Sequence changes in a minibinder against a RelE/StbE family toxin

The target is a bacterial type II toxin-antitoxin system mRNA interferase toxin of the RelE/StbE family.

Target sequence: MKIAWSSKARIDLHDIFDYILQENPAAAAKVLEGIEQATLKLADHPGLAKPGRVENTRELVIHGLPYILPYCTKGDTVTIIRVMHTSRKWPD

Starting binder sequence: QEEEEEEEKEITAIKYFRQRKKISKTIARYERKLEEEEEEEEEEEEEEEEIERTRSTIKLLKIAMKILDRFYADFESYFSKEALAAAKAAAAQ

This is the structural model for those sequences.
Amino acid sequence: MKIAWSSKARIDLHDIFDYILQENPAAAAKVLEGIEQATLKLADHPGLAKPGRVENTRELVIHGLPYILPYCTKGDTVTIIRVMHTSRKWPD
Amino acid sequence: QEEEEEEEKEITAIKYFRQRKKISKTIARYERKLEEEEEEEEEEEEEEEEIERTRSTIKLLKIAMKILDRFYADFESYFSKEALAAAKAAAAQ
């Protein structure tokens, strides 16, 4: 399956990376790598995660990181809707 | 909705160029740190560990840059050369 990213998810990713980069560049790089690896798993197994808080979405908890990926699946495409910290309210 | 999504695409392009610039500066800073550590080479176990941490960080940041570029490549296809140039200029400010 194919991975697509919403504009808001791209903004989320940039903001998260920028925030961590200021304090710990190695950690920032590892977070980005972990998020990419999680999306590769979704491409292979789009039903991997539990149903999400929003109708017709699923939420993948990224192992070892305090982030979740709300996503949806249409046809052959998995769309990442947001990248958010596990404590953050969604869909807010 | 479509208008909001287009605005968000412009924002992500600006953030991408700014972030790429920040990563490059950080790599350069760590490369200078590595050069200084190697020039001050003393046979101390703790300094060898710091050198390896610095090397590892540089490697991770270069990988992160490649990931960021791949992530942006599909998104970049939506923009004209003029729009990309404008986003790059805005990011420089």

All structures, and whether each change helps or hurts binding, are computed predictions that no measurement has confirmed.

1. Thr12Gln, Leu61Arg, Leu68Val and Tyr72Arg, made together in the starting binder, are expected to hurt greatly. In the parent sequence, Thr12, Leu61 and Leu68 rest against target Arg10, Pro25 and His14, respectively, and Tyr72 grazes target Arg10. The variant cannot be placed reliably on the target, and no single change can be blamed.

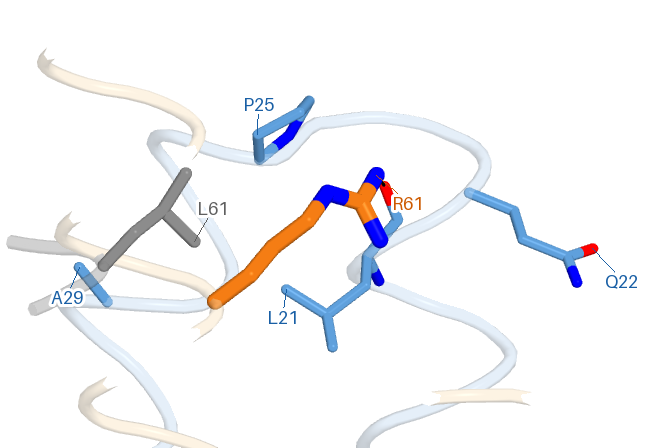
Binder Leu61Arg beside target Leu21, Gln22, Pro25 and Ala29, with the old side chain gray, the new one orange and target residues blue. The close-ups each come from a single predicted structure, whose polar contacts are dashed; the text follows the consensus of the predictions, so the two can differ.

2. With Glu8Leu alone, the modelled interface improves. The leucine keeps the glutamate's packing against target Lys8 and Ile11 and adds Ser7, suggesting that a nonpolar side chain fits this helical patch better. Elsewhere, binder Tyr72 settles against target Arg10 and His14 and hydrogen-bonds to the histidine, while binder Phe75 leaves Arg10. This variant becomes the parent sequence.

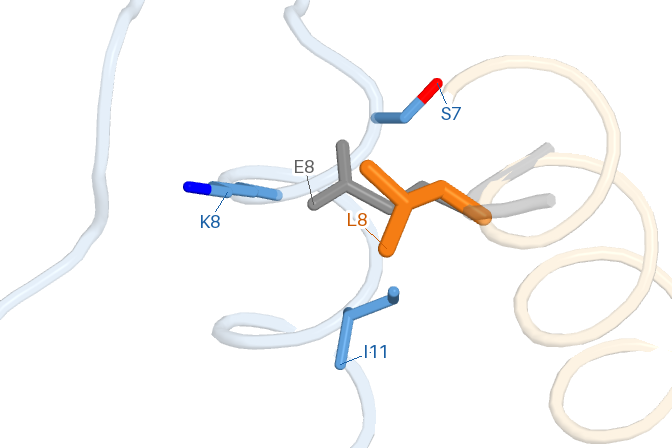
Binder Glu8Leu with target Ser7, Lys8 and Ile11.

3. Leu61Ala with Tyr78Phe makes the modelled interface deteriorate sharply, leaving no dependable binding orientation. Binder Leu61 covers target Pro25 in the parent sequence, whereas Tyr78 only brushes target Arg10. Shortening the leucine is a plausible cause, although it is not tested alone.

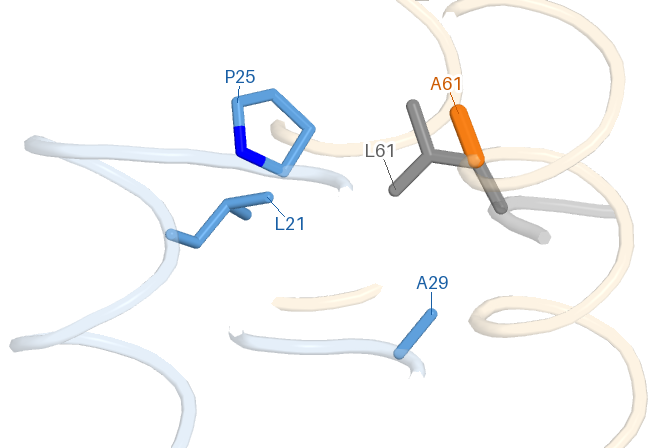
Binder Leu61Ala near target Leu21, Pro25 and Ala29.

4. Tyr30Asn, Glu48Lys, Phe71Met and Tyr78Ser are expected to hurt severely. Binder Tyr30 ordinarily meets target Pro25, and binder Phe71 lies against target Trp5, Leu13, Leu32 and Glu36, with a backbone hydrogen bond to Arg10. The other two positions make little or no contact. Lost aromatic packing may contribute, but the variant's placement is too uncertain to tell.

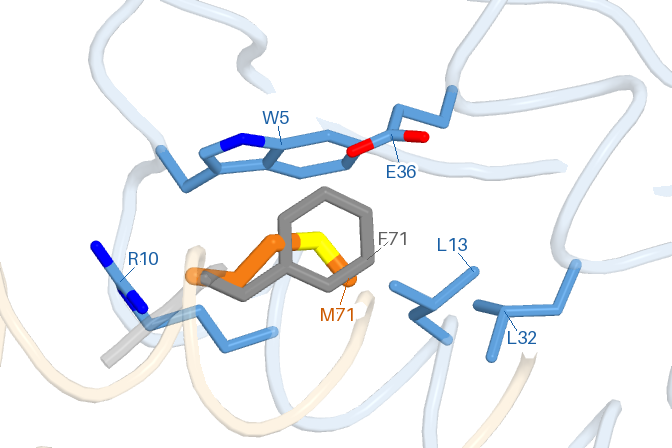
Binder Phe71Met among target Trp5, Arg10, Leu13, Leu32 and Glu36.

5. Under Leu8Met, Leu61Glu, Ile67Glu and Arg70Ser, the modelled interface deteriorates greatly, and no reliable complex emerges. In the parent sequence, Ile67 contacts target Leu32, Glu33 and Glu36, and Arg70 forms a salt bridge with that same Glu36. Adding a carboxylate beside these acidic residues while removing a positive charge is probably unfavorable.

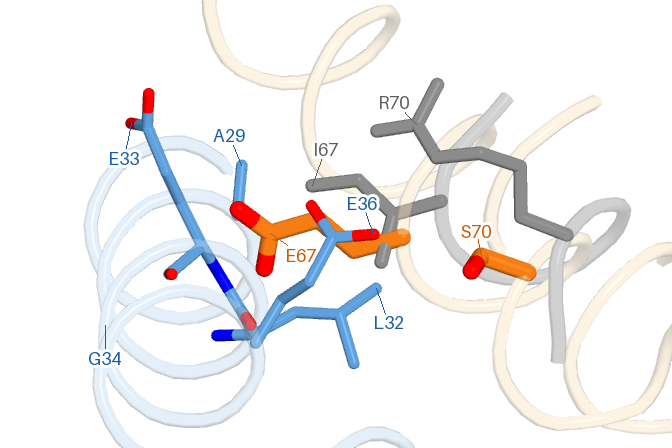
Binder Ile67Glu and Arg70Ser, laid onto the parent's pose, with target Ala29, Leu32, Glu33, Gly34 and Glu36.

6. Lys9Asp is expected to hurt. Binder Lys9 scarcely reaches target Ser7, whereas the aspartate hydrogen-bonds to it. The contacts do not explain the result, and an added hydrogen bond evidently need not improve a design.

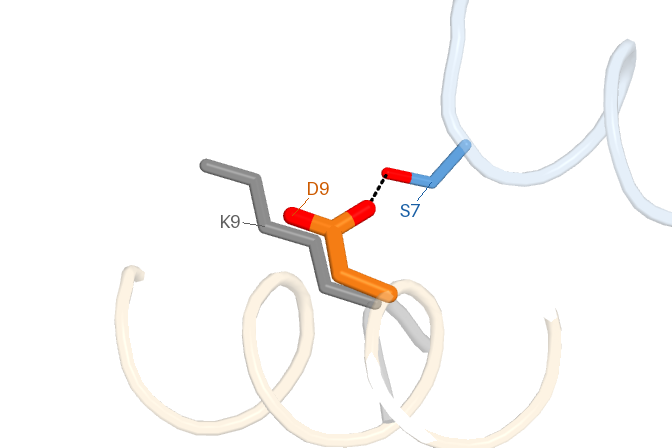
Binder Lys9Asp beside target Ser7.

7. Leu8Gln, Thr26Asp, Ala64Glu and Leu68Val bring a large deterioration in the modelled interface, with no trustworthy placement. Three of the changes put polar or charged groups at packing sites: binder Leu8 on target Ser7, Lys8 and Ile11, binder Thr26 on target Pro25, and binder Ala64 on target Phe17 and Ala29. A glutamate may be especially hard to accommodate at the last, nonpolar site.

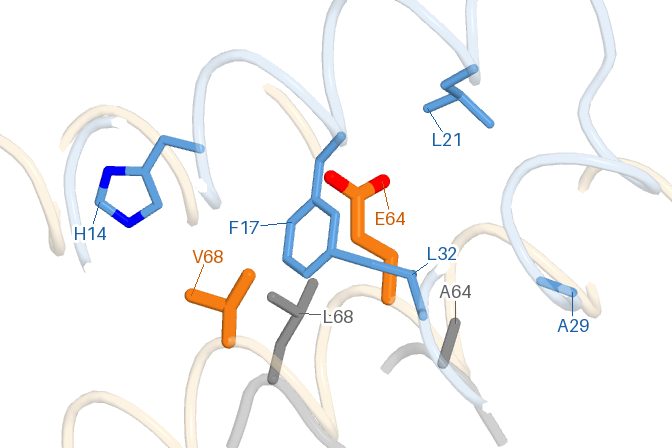
Binder Ala64Glu and Leu68Val with target His14, Phe17, Leu21, Ala29 and Leu32.

8. Ile23Tyr paired with Tyr72Thr is expected to hurt greatly. The parent's Ile23 sits against target Phe17, and its Tyr72 engages target Arg10 and His14. The variant's own contacts are unresolved, so crowding at the first site and lost reach at the second are both possible.

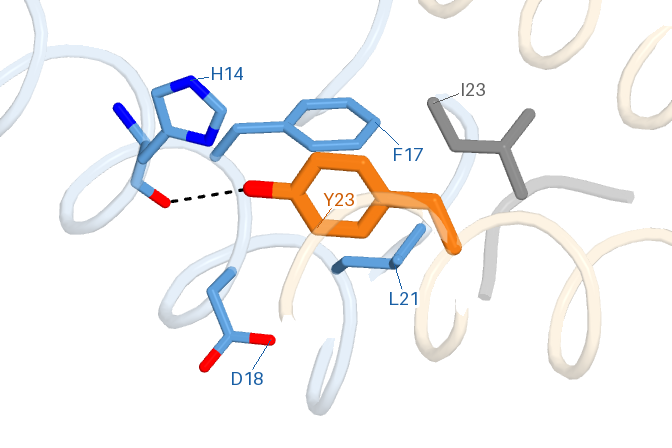
Binder Ile23Tyr near target His14, Phe17, Asp18 and Leu21.

9. With Leu8Phe, Tyr16Thr, Leu61Tyr and Tyr72Phe, the modelled interface deteriorates severely and has no well-defined arrangement. Bulky rings replace the leucines facing target Ile11 and Pro25, and binder position 72 loses the hydroxyl that probably bonds to target His14. Binder Tyr16 only skims that histidine in the parent sequence. These effects cannot be separated.

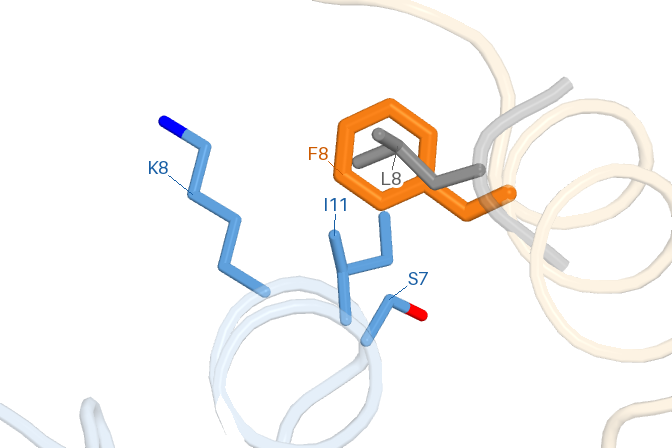
Binder Leu8Phe with target Ser7, Lys8 and Ile11.

10. Tyr72Arg by itself is expected to hurt greatly. The tyrosine's packing against target Arg10 and His14 and its hydrogen bond to His14 disappear, and the arginine finds no lasting partner. Neighboring binder Phe71 also loses target Leu32 and Glu36. Repulsion from target Arg10 may compound the loss of the ring.

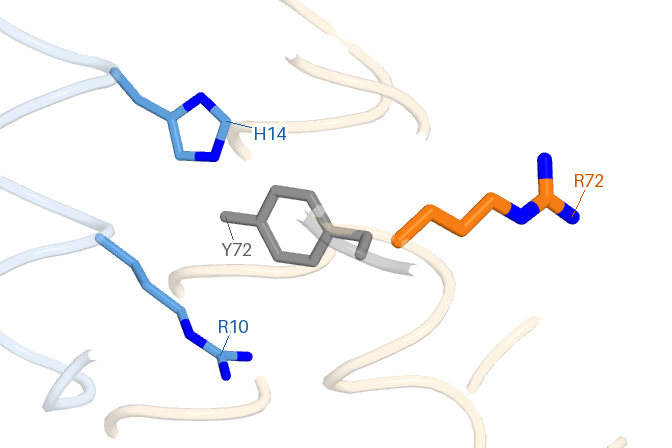
Binder Tyr72Arg beside target Arg10 and His14.

11. Glu5Arg, Leu8Val, Leu61Ala and Phe71Met cause the modelled interface to deteriorate sharply. They replace the glutamate that hydrogen-bonds to target Ser7, shorten two packing leucines and remove the ring beside target Trp5 and Leu13. The losses may accumulate, but no dependable structure is available to show this.

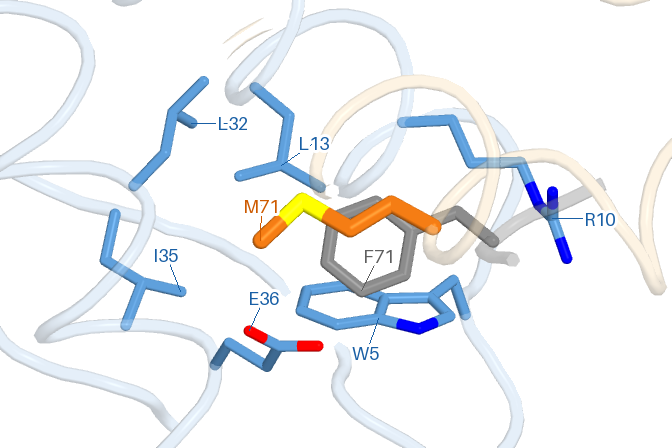
Binder Phe71Met with target Trp5, Arg10, Leu13, Leu32, Ile35 and Glu36.

12. Thr12Val and Gln19Ser together are expected to help. Valine, which has a methyl in place of threonine's hydroxyl, extends packing from target Arg10 to Ser7 and Ile11. Serine retains hydrogen bonds to target His14 and Asp18, but gives up glutamine's bond to the His14 backbone and its packing against His14 and Phe17. Binder Lys22 and Leu68 gain packing on target Asp18 and His14, respectively, while binder Leu8 and Ala64 lose target Ile11 and Phe17. Better nonpolar fit at position 12 may explain the gain, though neither change is isolated. Both pass into the parent sequence.

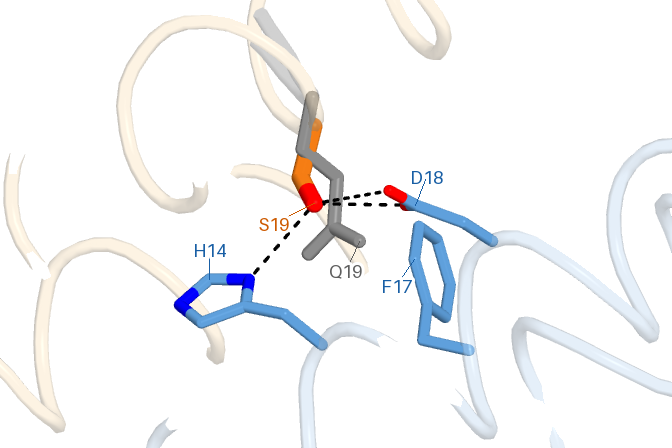
Binder Gln19Ser with target His14, Phe17 and Asp18.

13. Tyr16Phe and Lys22Gln leave the modelled interface about as favorable as before. Either ring at binder position 16 lies against target His14. Binder Gln22 gives up the lysine's packing and salt bridge with target Asp18 and merely grazes Leu21, suggesting that this bridge is dispensable here. Neither change is kept.

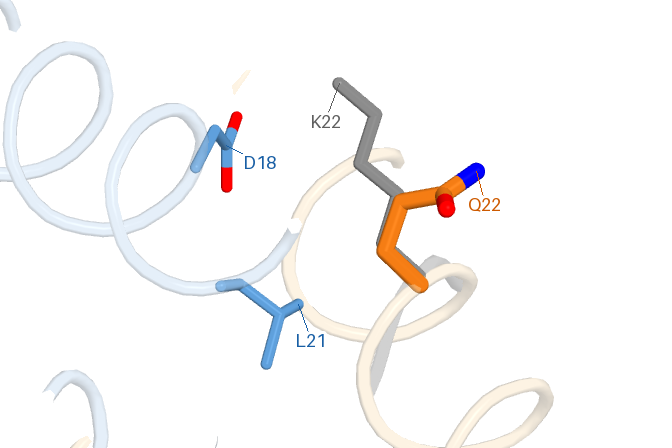
Binder Lys22Gln near target Asp18 and Leu21.

14. With Tyr16Ala, Lys22Leu, Phe71Gln and Asp74Ala, the modelled interface improves. Binder Gln71 loses the ring's contacts with target Trp5, Leu32 and Glu36, but keeps Leu13 and the backbone hydrogen bond to Arg10, and adds further hydrogen bonding to that arginine. Binder Leu22 rests on target Asp18 without a salt bridge, while Ala16 and Ala74 only brush target His14 and Arg10, respectively. Binder Leu68 shifts from target His14 to Phe17 and Leu32, and binder Ser19 now packs against His14. Binder Lys15 and Tyr72 lose their packing on target Ile11 and Arg10. A neutral polar partner may suit that arginine, but credit cannot be assigned to one change. All four join the parent sequence.

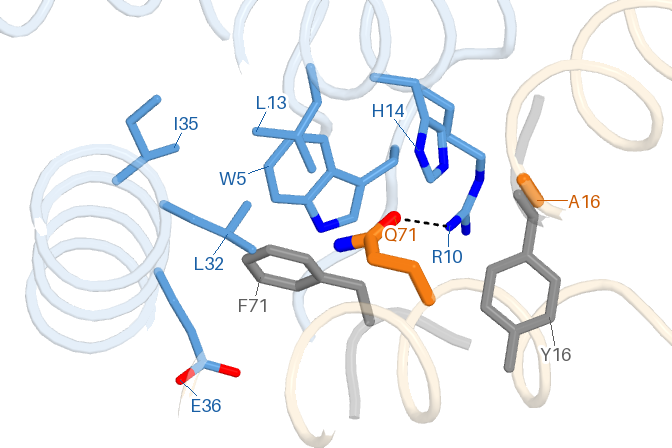
Binder Phe71Gln and Tyr16Ala with target Trp5, Arg10, Leu13, His14, Leu32, Ile35 and Glu36.

15. Arg18Lys with Arg70His is expected to hurt. Binder position 18 stays in marginal contact with target Asp18. His70, shorter than arginine and mostly uncharged, loses the salt bridge to target Glu36, and binder Gln71 slips off target Leu13. The change at position 70 is therefore the likelier cause.

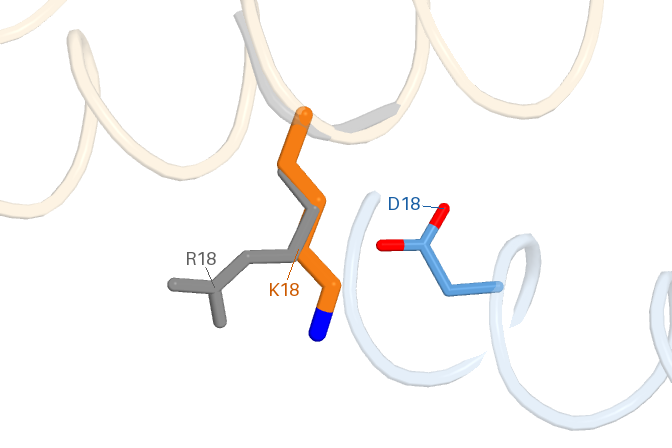
Binder Arg18Lys beside target Asp18.

16. Ala86Lys is expected to make little difference. Neither residue holds a steady contact with the target from this site in the binder's third helix, and the change is not retained.

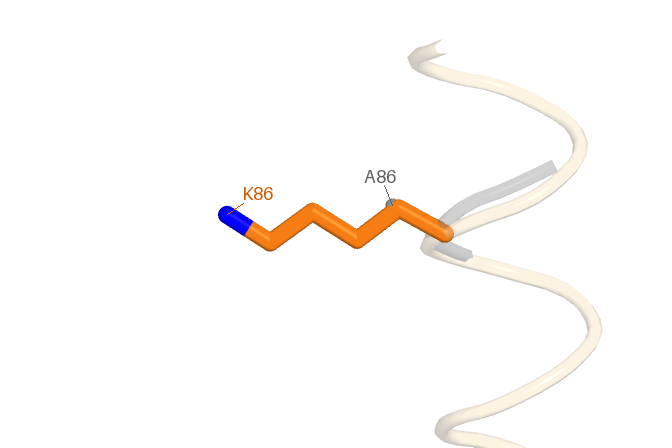
Binder Ala86Lys, with no target residue close enough to draw.

17. After Glu5Lys, Leu61Val, Leu68Met and Arg70Leu, the modelled interface deteriorates. Binder Lys5 loses the hydrogen bond to target Ser7, and Leu70 cannot form the salt bridge to target Glu36. Binder Gln71 also loses target Leu13 and its added bonding to Arg10. Meanwhile, Val61 still meets target Pro25, Met68 and Tyr72 gain contact with target His14, and Ala64 regains target Phe17. The polar losses may outweigh these gains.

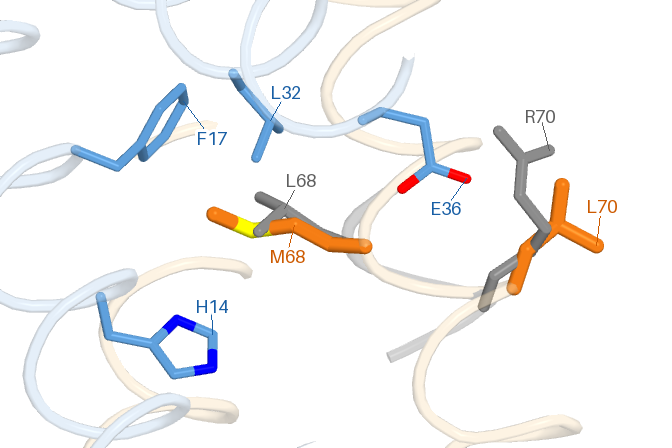
Binder Leu68Met and Arg70Leu with target His14, Phe17, Leu32 and Glu36.

18. Ile23Thr alone is expected to hurt severely, and the binder can no longer be positioned with confidence. The parent's isoleucine lies against target Phe17, whose ring the smaller, more polar threonine probably covers poorly. Together with variant 8, this suggests a need for an aliphatic side chain of matching size.

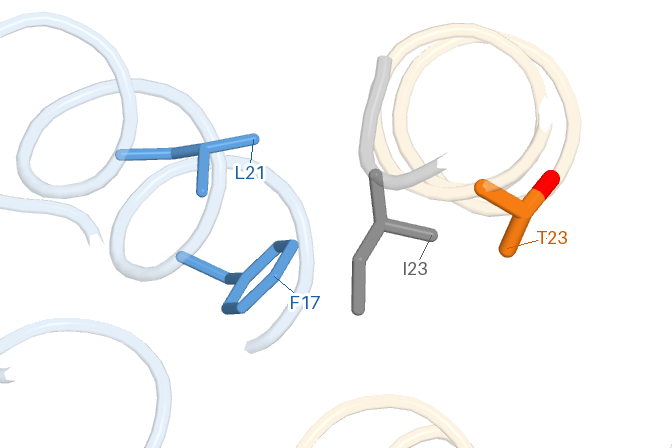
Binder Ile23Thr, laid onto the parent's pose, with target Phe17 and Leu21.

19. With Lys9Arg, Ile11Leu, Lys15Thr and Ser19Glu, the modelled interface deteriorates greatly and its geometry becomes uncertain. In the parent sequence, binder Ile11 touches target Ile11, Lys15 forms a salt bridge with target Asp15, and Ser19 hydrogen-bonds to target His14 and Asp18. Removing a positive charge and adding a negative one near these aspartates probably works against the variant.

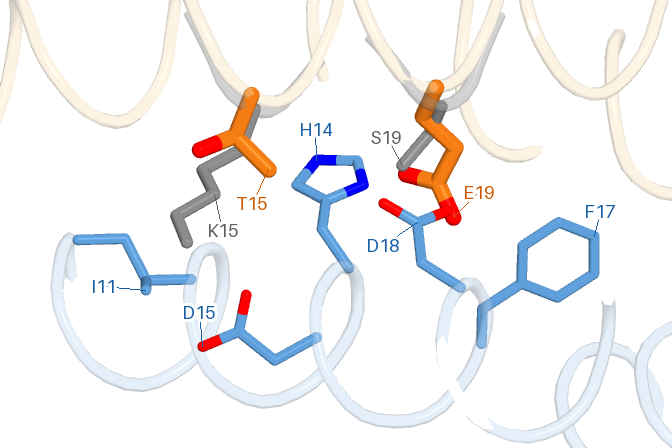
Binder Ser19Glu and Lys15Thr with target Ile11, His14, Asp15, Phe17 and Asp18.

The best design is variant 14, which carries Glu8Leu, Thr12Val, Tyr16Ala, Gln19Ser, Lys22Leu, Phe71Gln and Asp74Ala. Its interface is modelled with confidence and is predicted to be far better than that of the starting binder.

Final binder sequence: QEEEEEELKEIVAIKAFRSRKLISKTIARYERKLEEEEEEEEEEEEEEEEIERTRSTIKLLKIAMKILDRQYAAFESYFSKEALAAAKAAAAQ

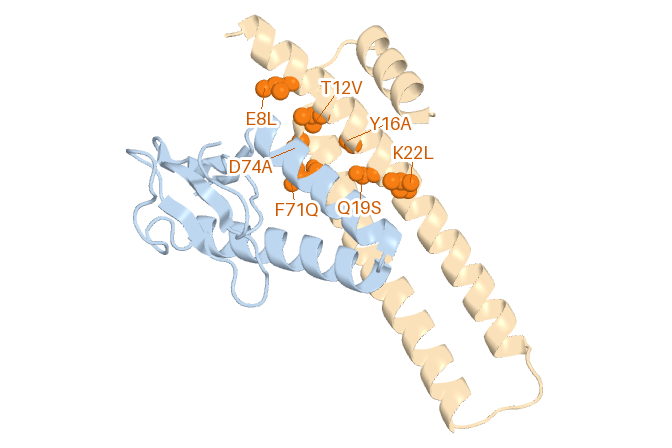
The final complex, with the target pale blue, the binder pale orange and side chains that differ from the start as orange spheres.

The predictions favor a binder that lays two helices across the target's helical surface, with mostly aliphatic packing. Binder Leu8, Ile11 and Val12 cover the patch around target Ser7 and Ile11. Binder Ile23 and Leu68 meet target Phe17, binder Ala64 and Ile67 meet target Ala29 and Leu32, and binder Thr26, Tyr30, Thr57 and Leu61 surround target Pro25. Single changes support leucine at position 8 and isoleucine at 23, while the rest is inferred from contacts and combined changes.

Around this packing, the predictions favor complementary polar groups: positive Lys15 and Arg70 opposite target Asp15 and Glu36, Glu5 bonded to target Ser7, a small neutral Ser19 at target His14 and Asp18, and the Gln71 amide at target Arg10. They disfavor aspartate at binder position 9, threonine at 23 and, at least alongside Phe71, arginine at 72. With less certainty, they also argue against replacing binder Leu61 or Arg70, putting charges at nonpolar packing sites, and setting acidic side chains opposite the target's own.